Single replacements in a minibinder against Breoghania FlaF

The target was the flagellar protein FlaF from Breoghania.

Target sequence: MYNQATAAYQKMSQTGVNPRDLEATLLMKAAGKLQNVVDHWDEVSRSELSEQLTYNRRLWTFLLAAVSEADNPLPEAIKLNITNLGVFIMNRTLEVMYKPDPQRLLSLISINRNIAEGLRGRG

Starting binder sequence: MTPDELEKKLRDLLDAHPDNEHVKYYRFLANLVVKDAKENPDDPSAISFLSDFLEEAIKYFKKEVANE

Predicted starting complex, target first:
Amino acid sequence: MYNQATAAYQKMSQTGVNPRDLEATLLMKAAGKLQNVVDHWDEVSRSELSEQLTYNRRLWTFLLAAVSEADNPLPEAIKLNITNLGVFIMNRTLEVMYKPDPQRLLSLISINRNIAEGLRGRG
Amino acid sequence: MTPDELEKKLRDLLDAHPDNEHVKYYRFLANLVVKDAKENPDDPSAISFLSDFLEEAIKYFKKEVANE
């Protein structure tokens, strides 16, 4: 079974078309902001945690609105993934705001990275 | 930088690249992000998101030009 870094690298290497996408980069930025909170868990304030969670929620609200448009050019598999995960992301965000837990943040980070890899890997 | 200033920069960027195959979709995205930031002026995450969206859009379109 691949480790996470190896799998992400292999997906990037497999794309033969359009390796960059604005949505994928924003997903990685939001994941990076949350990863920074996890990496500095004992040092970040509740306000900092709330800010980065709100950033990610804002991104997902934006993605859910975007995939609802009939003319959305994103790959259908990615649109389906965003639609199916949107409710989970919103609920998990509230859970972590109410009861901070770095393990729950890891699930949000993983989802962002996986969707971003799908966008870049499928071109 | 205000939401109005960020909006102008974003729209000018998109208007400079009318032949990009995704520019129509990114105009839809821009409209959503700008509306959200204007409706949430006291939320730092809304302004930060609009700013990040603009920054990444700039990088994407600069790469298109630089690959000439």
């Amino acid at each position: 079974m691949y480790n996470q870094a190896t799998a992400a690298y292999q997906k990037m290497s497999q794309t033969g078309v359009n390796p960059r996408d604005l949505e994928a980069t924003l997903l990685m930025k939001a994941a990076g902001k949350l990863q920074n909170v996890v990496d500095h868990w004992d040092e970040v304030s509740r306000s900092e945690l709330s800010e980065q969670l709100t950033y990610n929620r804002r991104l997902w609200t934006f993605l859910l609105a975007a995939v609802s448009e009939a003319d959305n050019p994103l790959p259908e598999a990615i649109k389906l993934n965003i639609t199916n995960l949107g409710v989970f992301i919103m609920n998990r965000t509230l859970e972590v705001m109410y009861k901070p837990d770095p393990q729950r943040l890891l699930s949000l980070i993983s989802i962002n990275r996986n969707i971003a890899e799908g966008l870049r890997g499928r071109g | 930088m205000t939401p109005d200033e960020l909006e102008k920069k974003l729209r000018d960027l998109l208007d400079a690249h009318p032949d990009n195959e995704h520019v129509k979709y990114y105009r839809f995205l821009a409209n959503l992000v700008v509306k959200d930031a204007k409706e949430n002026p006291d939320d730092p995450s809304a302004i930060s998101f609009l700013s990040d969206f603009l920054e990444e859009a700039i990088k994407y379109f600069k790469k298109e030009v630089a690959n000439e």

The structures and the effect of every replacement were inferred from computer predictions rather than measured.

Round 1 made the replacement F53->D in binder helix 3, and predicted affinity decreased sharply. The phenylalanine had rested against target L22 and F62; with aspartate, the binder could not be placed reliably at all. A short, charged side chain was probably a poor partner for that hydrophobic patch. The starting design remained the parent sequence.

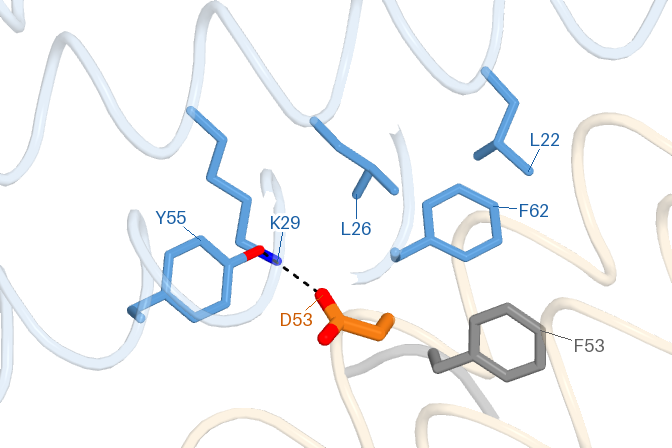
F53->D near target L22, L26 and F62, with the old side chain in gray, the new one in orange and target residues in blue. These views use one predicted model apiece and draw its polar contacts as dashes; only those that persist from model to model count as bonds in the text.

Y25->S, in helix 2, left computed binding about the same in round 2 and was not kept. The tyrosine had hydrogen-bonded to target E23 and N72 and lain against A66, N72 and P73. Serine bonded to target R20 instead, while binder A57 and Y60 gained contacts with target L22 and D21, respectively. These gains may have offset the losses.

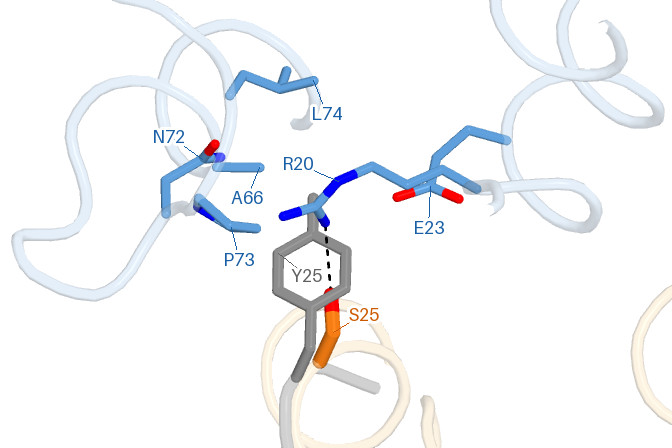
Y25->S with target R20, E23, N72 and P73.

In round 3, E56->R in helix 3 was predicted to weaken binding greatly, and it was dropped. Glutamate had formed a salt bridge with target K29. Arginine kept the packing against target L22 and T25 and paired with D21, but that apparently did not make up for losing the lysine and bringing a like charge near it.

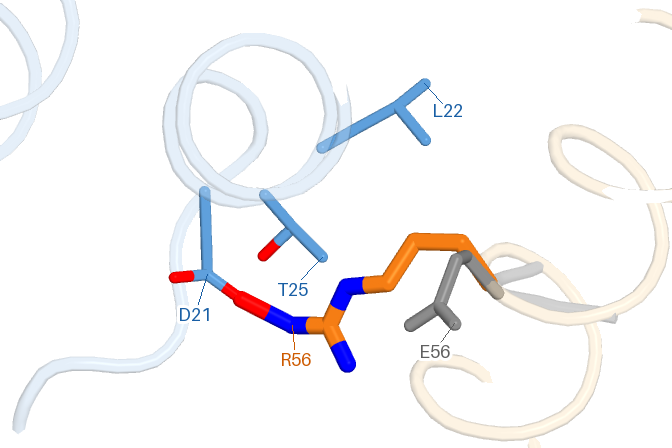
E56->R with target D21, L22 and T25, the old binder superimposed on the new pose.

Round 4 tried Y25->F, and computed binding went down steeply, so tyrosine stayed. Without the hydroxyl, the hydrogen bonds to target E23 and N72 disappeared, and the ring touched only A66. Taken with the serine result, this suggested that hydrogen bonding mattered more here than aromatic bulk.

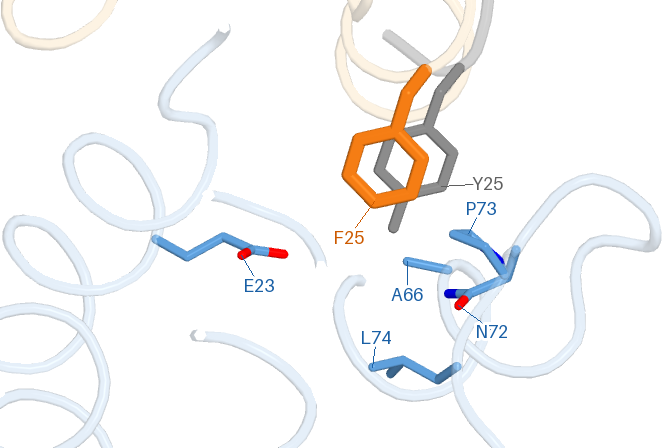
Y25->F beside target E23, A66, N72 and P73.

With L32->Y in helix 2, the design of round 5 was expected to be a stronger binder, and it became the parent sequence. Leucine had contacted target F62 and A65. Tyrosine kept both and reached T61, while binder L29 settled against target A66. The broader side chain probably covered this face of the target helix more fully.

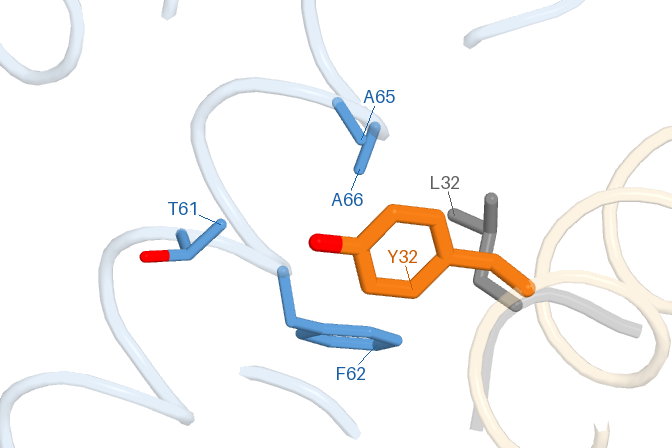
L32->Y against target T61, F62, A65 and A66.

At the same position, Y32->M decreased predicted affinity in round 6 and was discarded. Methionine touched target F62, A65 and A66 but missed T61, and binder H22, F28 and L29 each lost a contact. Hydrophobicity alone seemed insufficient, perhaps because a flexible chain supported the surrounding packing less well than a ring.

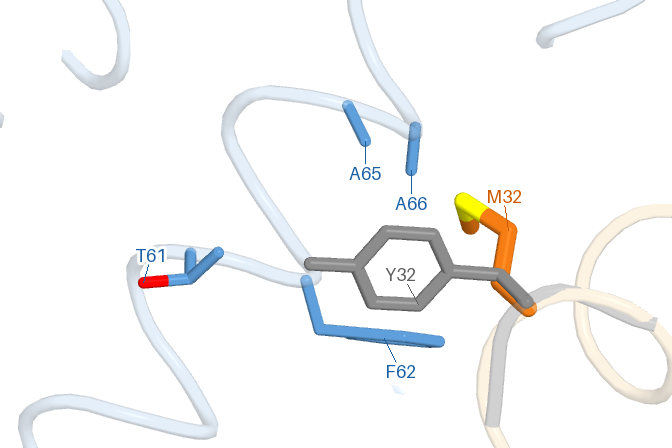
Y32->M with target T61, F62, A65 and A66.

Round 7 introduced D52->L in helix 3, which was expected to hurt badly and was not carried forward. Aspartate had sat against target K29 and Y55, hydrogen-bonding to the tyrosine. The leucine variant gave no dependable model of the complex, plausibly because leucine can neither accept that bond nor complement the nearby lysines.

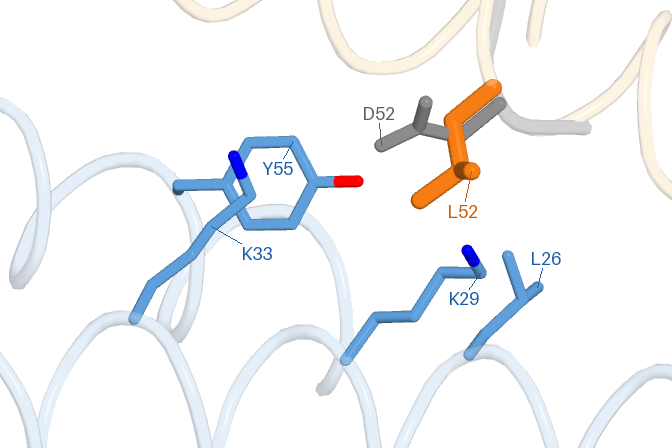
D52->L among target L26, K29, K33 and Y55.

Predicted affinity hardly moved with P44->V, at the start of helix 3, in round 8. Proline had leaned on target E51, which valine only grazed. That peripheral contact appeared to contribute little, and the parent sequence kept its proline.

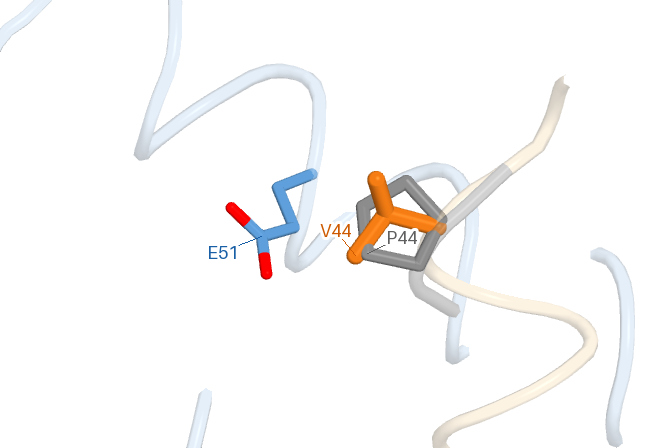
P44->V next to target E51.

Round 9 tested F53->Y, with essentially no change in computed binding, so phenylalanine was retained. Tyrosine preserved the contacts with target L22 and F62 and added L26, while binder H22 lost touch with target P19. The site that had rejected aspartate seemed to accept a polar group as long as the ring remained.

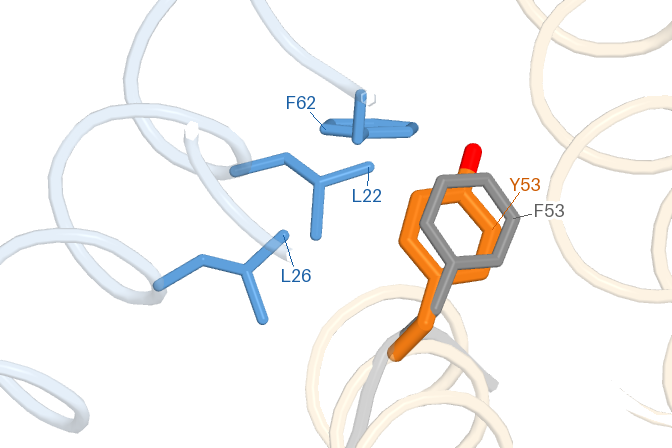
F53->Y against target L22, L26 and F62.

Y60->F, farther along helix 3, was predicted to strengthen binding in round 10, and it joined Y32 in the parent sequence. Tyrosine had lain along target V17, N18 and P19, whereas phenylalanine touched only V17, and some packing elsewhere was lost too. The contacts did not explain the gain.

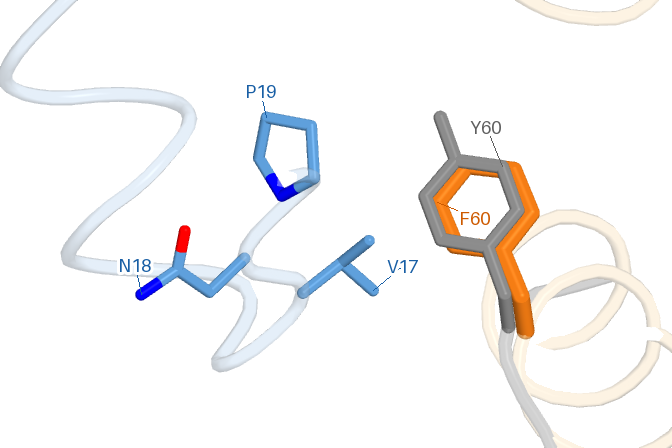
Y60->F alongside target V17, N18 and P19.

In round 11, Y25->N gave what was expected to be a much weaker binder, and it was set aside. Asparagine touched target P73 but lost the hydrogen bonds to E23 and N72. Contacts also shifted along helix 2, and binder P44 and S45 lost packing. Polarity alone was apparently not enough: unlike serine, asparagine found no substitute hydrogen bond.

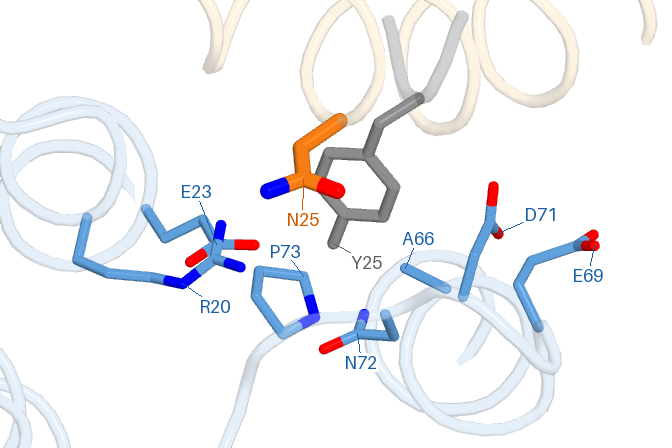
Y25->N with target R20, E23, N72 and P73.

Computed binding went down with F28->M in round 12, leaving the parent sequence unchanged. This helix 2 phenylalanine had spanned target A65 and E69. Methionine kept only E69, and a salt bridge between binder K24 and target D71 also vanished. A flat ring may have been better suited to covering the small alanine.

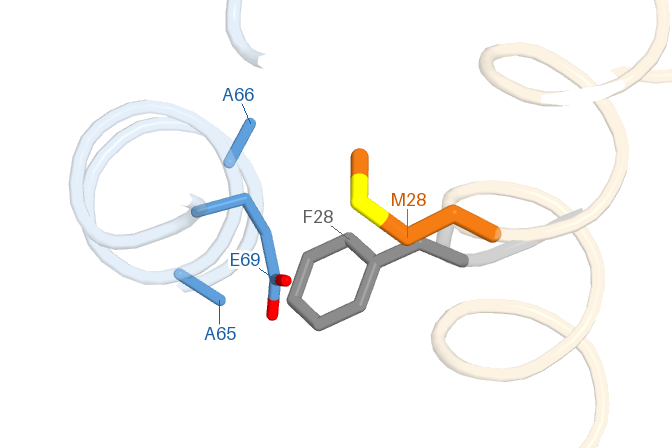
F28->M near target A65, A66 and E69.

Round 13 made the reversion Y32->L, and predicted affinity decreased markedly. In the parent sequence, tyrosine by then hydrogen-bonded to target T61, including its backbone, and nestled against T61, F62 and A65. Leucine scarcely reached A65, and binder Y25, F28 and L29 each lost a contact. Tyrosine stayed, and the result supported the idea that it steadied this stretch of helix 2.

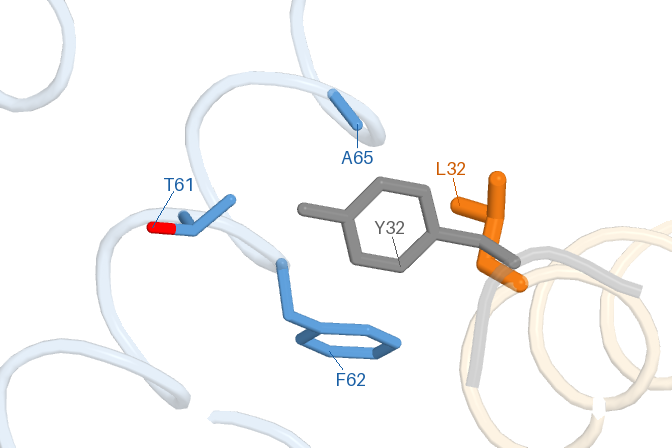
Y32->L beside target T61, F62 and A65.

E7->I, in helix 1, was expected neither to help nor to hurt in round 14, and it was not adopted. Neither side chain made lasting contact with the target, consistent with a position outside the interface.

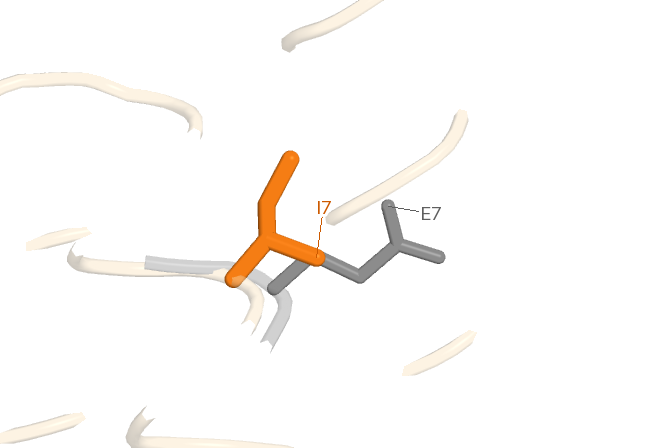
E7->I, with no target residue close enough to be drawn.

In round 15, D52->Q was predicted to weaken binding substantially and was rejected. Glutamine still touched target K29 but lost both the packing and the hydrogen bond with Y55, and binder Y25 and P44 lost contacts as well. Together with the leucine result, this pointed to a need for aspartate's short reach, its negative charge, or both.

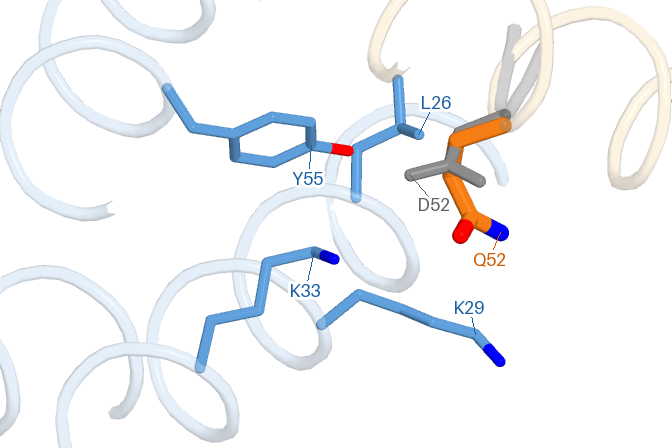
D52->Q with target L26, K29, K33 and Y55.

Round 16 placed N40->W in the loop between binder helices 2 and 3, and computed binding stayed roughly level. Tryptophan, like asparagine, merely brushed target R58, so the added bulk found nothing new to rest on. The parent sequence kept asparagine.

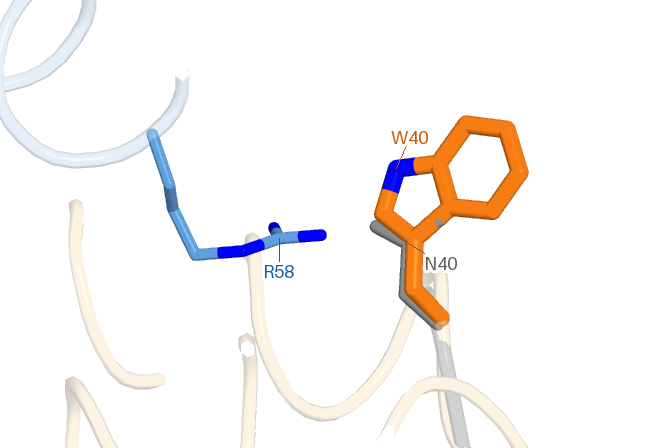
N40->W near target R58.

S45->W, early in helix 3, was expected to hurt severely in round 17 and was dropped. Serine had fitted against target T54 and Y55 while hydrogen-bonding to R58. With tryptophan, no reliable arrangement of the two proteins emerged. Most likely the indole was too large for the space and could not reproduce the bond.

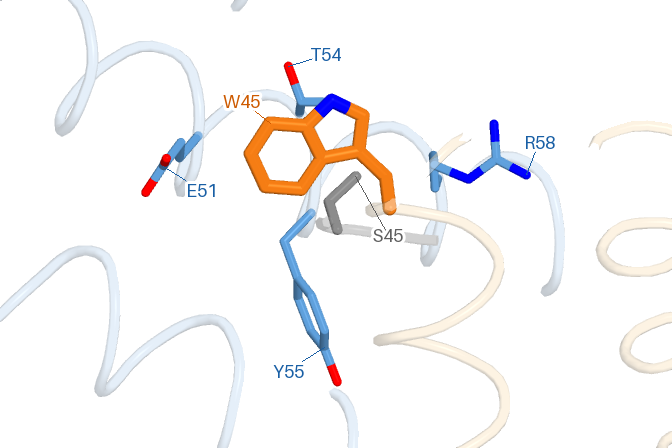
S45->W among target E51, T54, Y55 and R58.

Round 18 made E64->I near the end of helix 3, and predicted affinity increased, so the replacement was kept. Both side chains only skimmed target V17. Elsewhere, binder A57 gained contact with target L22, and binder F60 with target D21 and L22, while binder E55 lost its salt bridge to target K29 and binder E56 left target L22. The benefit may have been indirect, through a small resettling of the helix.

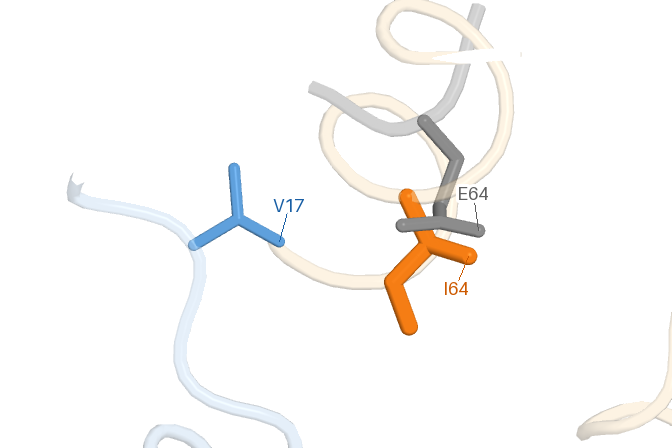
E64->I next to target V17.

The best design therefore carried L32->Y, Y60->F and E64->I, and it was expected to be a far stronger binder than the starting design, with a confidently modelled interface.

Final binder sequence: MTPDELEKKLRDLLDAHPDNEHVKYYRFLANYVVKDAKENPDDPSAISFLSDFLEEAIKFFKKIVANE

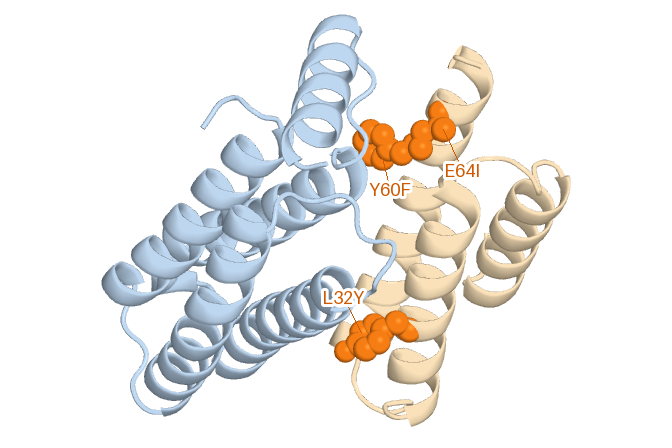
The final complex, with the target in pale blue, the binder in pale orange and the side chains from L32->Y, Y60->F and E64->I as orange spheres.

Overall, the predictions favored a binder whose helices 2 and 3 covered target L22, L26 and F62 with hydrophobic side chains. Binder L29, V33, F49 and F53 formed that center, although only position 53 was varied, and it accepted phenylalanine or tyrosine. Beside them, rings were preferred over target T61 and A65: phenylalanine at binder position 28, and at 32 a tyrosine able both to pack and to hydrogen-bond. Near target V17 and L22, the less polar binder residues F60 and I64 were favored, for less certain reasons.

Around that center, the predictions favored particular polar side chains on the binder: aspartate at 52 for target Y55 and K33, glutamate at 56 for target K29, a small serine at 45 for target R58, and hydroxyl-bearing tyrosine or serine at 25. Binder D36 and D43 also paired with target R58 but were never varied. The replacements to avoid were an acid at 53, a positive charge at 56, great bulk at 45, leucine or glutamine at 52, phenylalanine or asparagine at 25, and loss of the ring at 28 or 32. Those tried at 7, 40 and 44 made little predicted difference.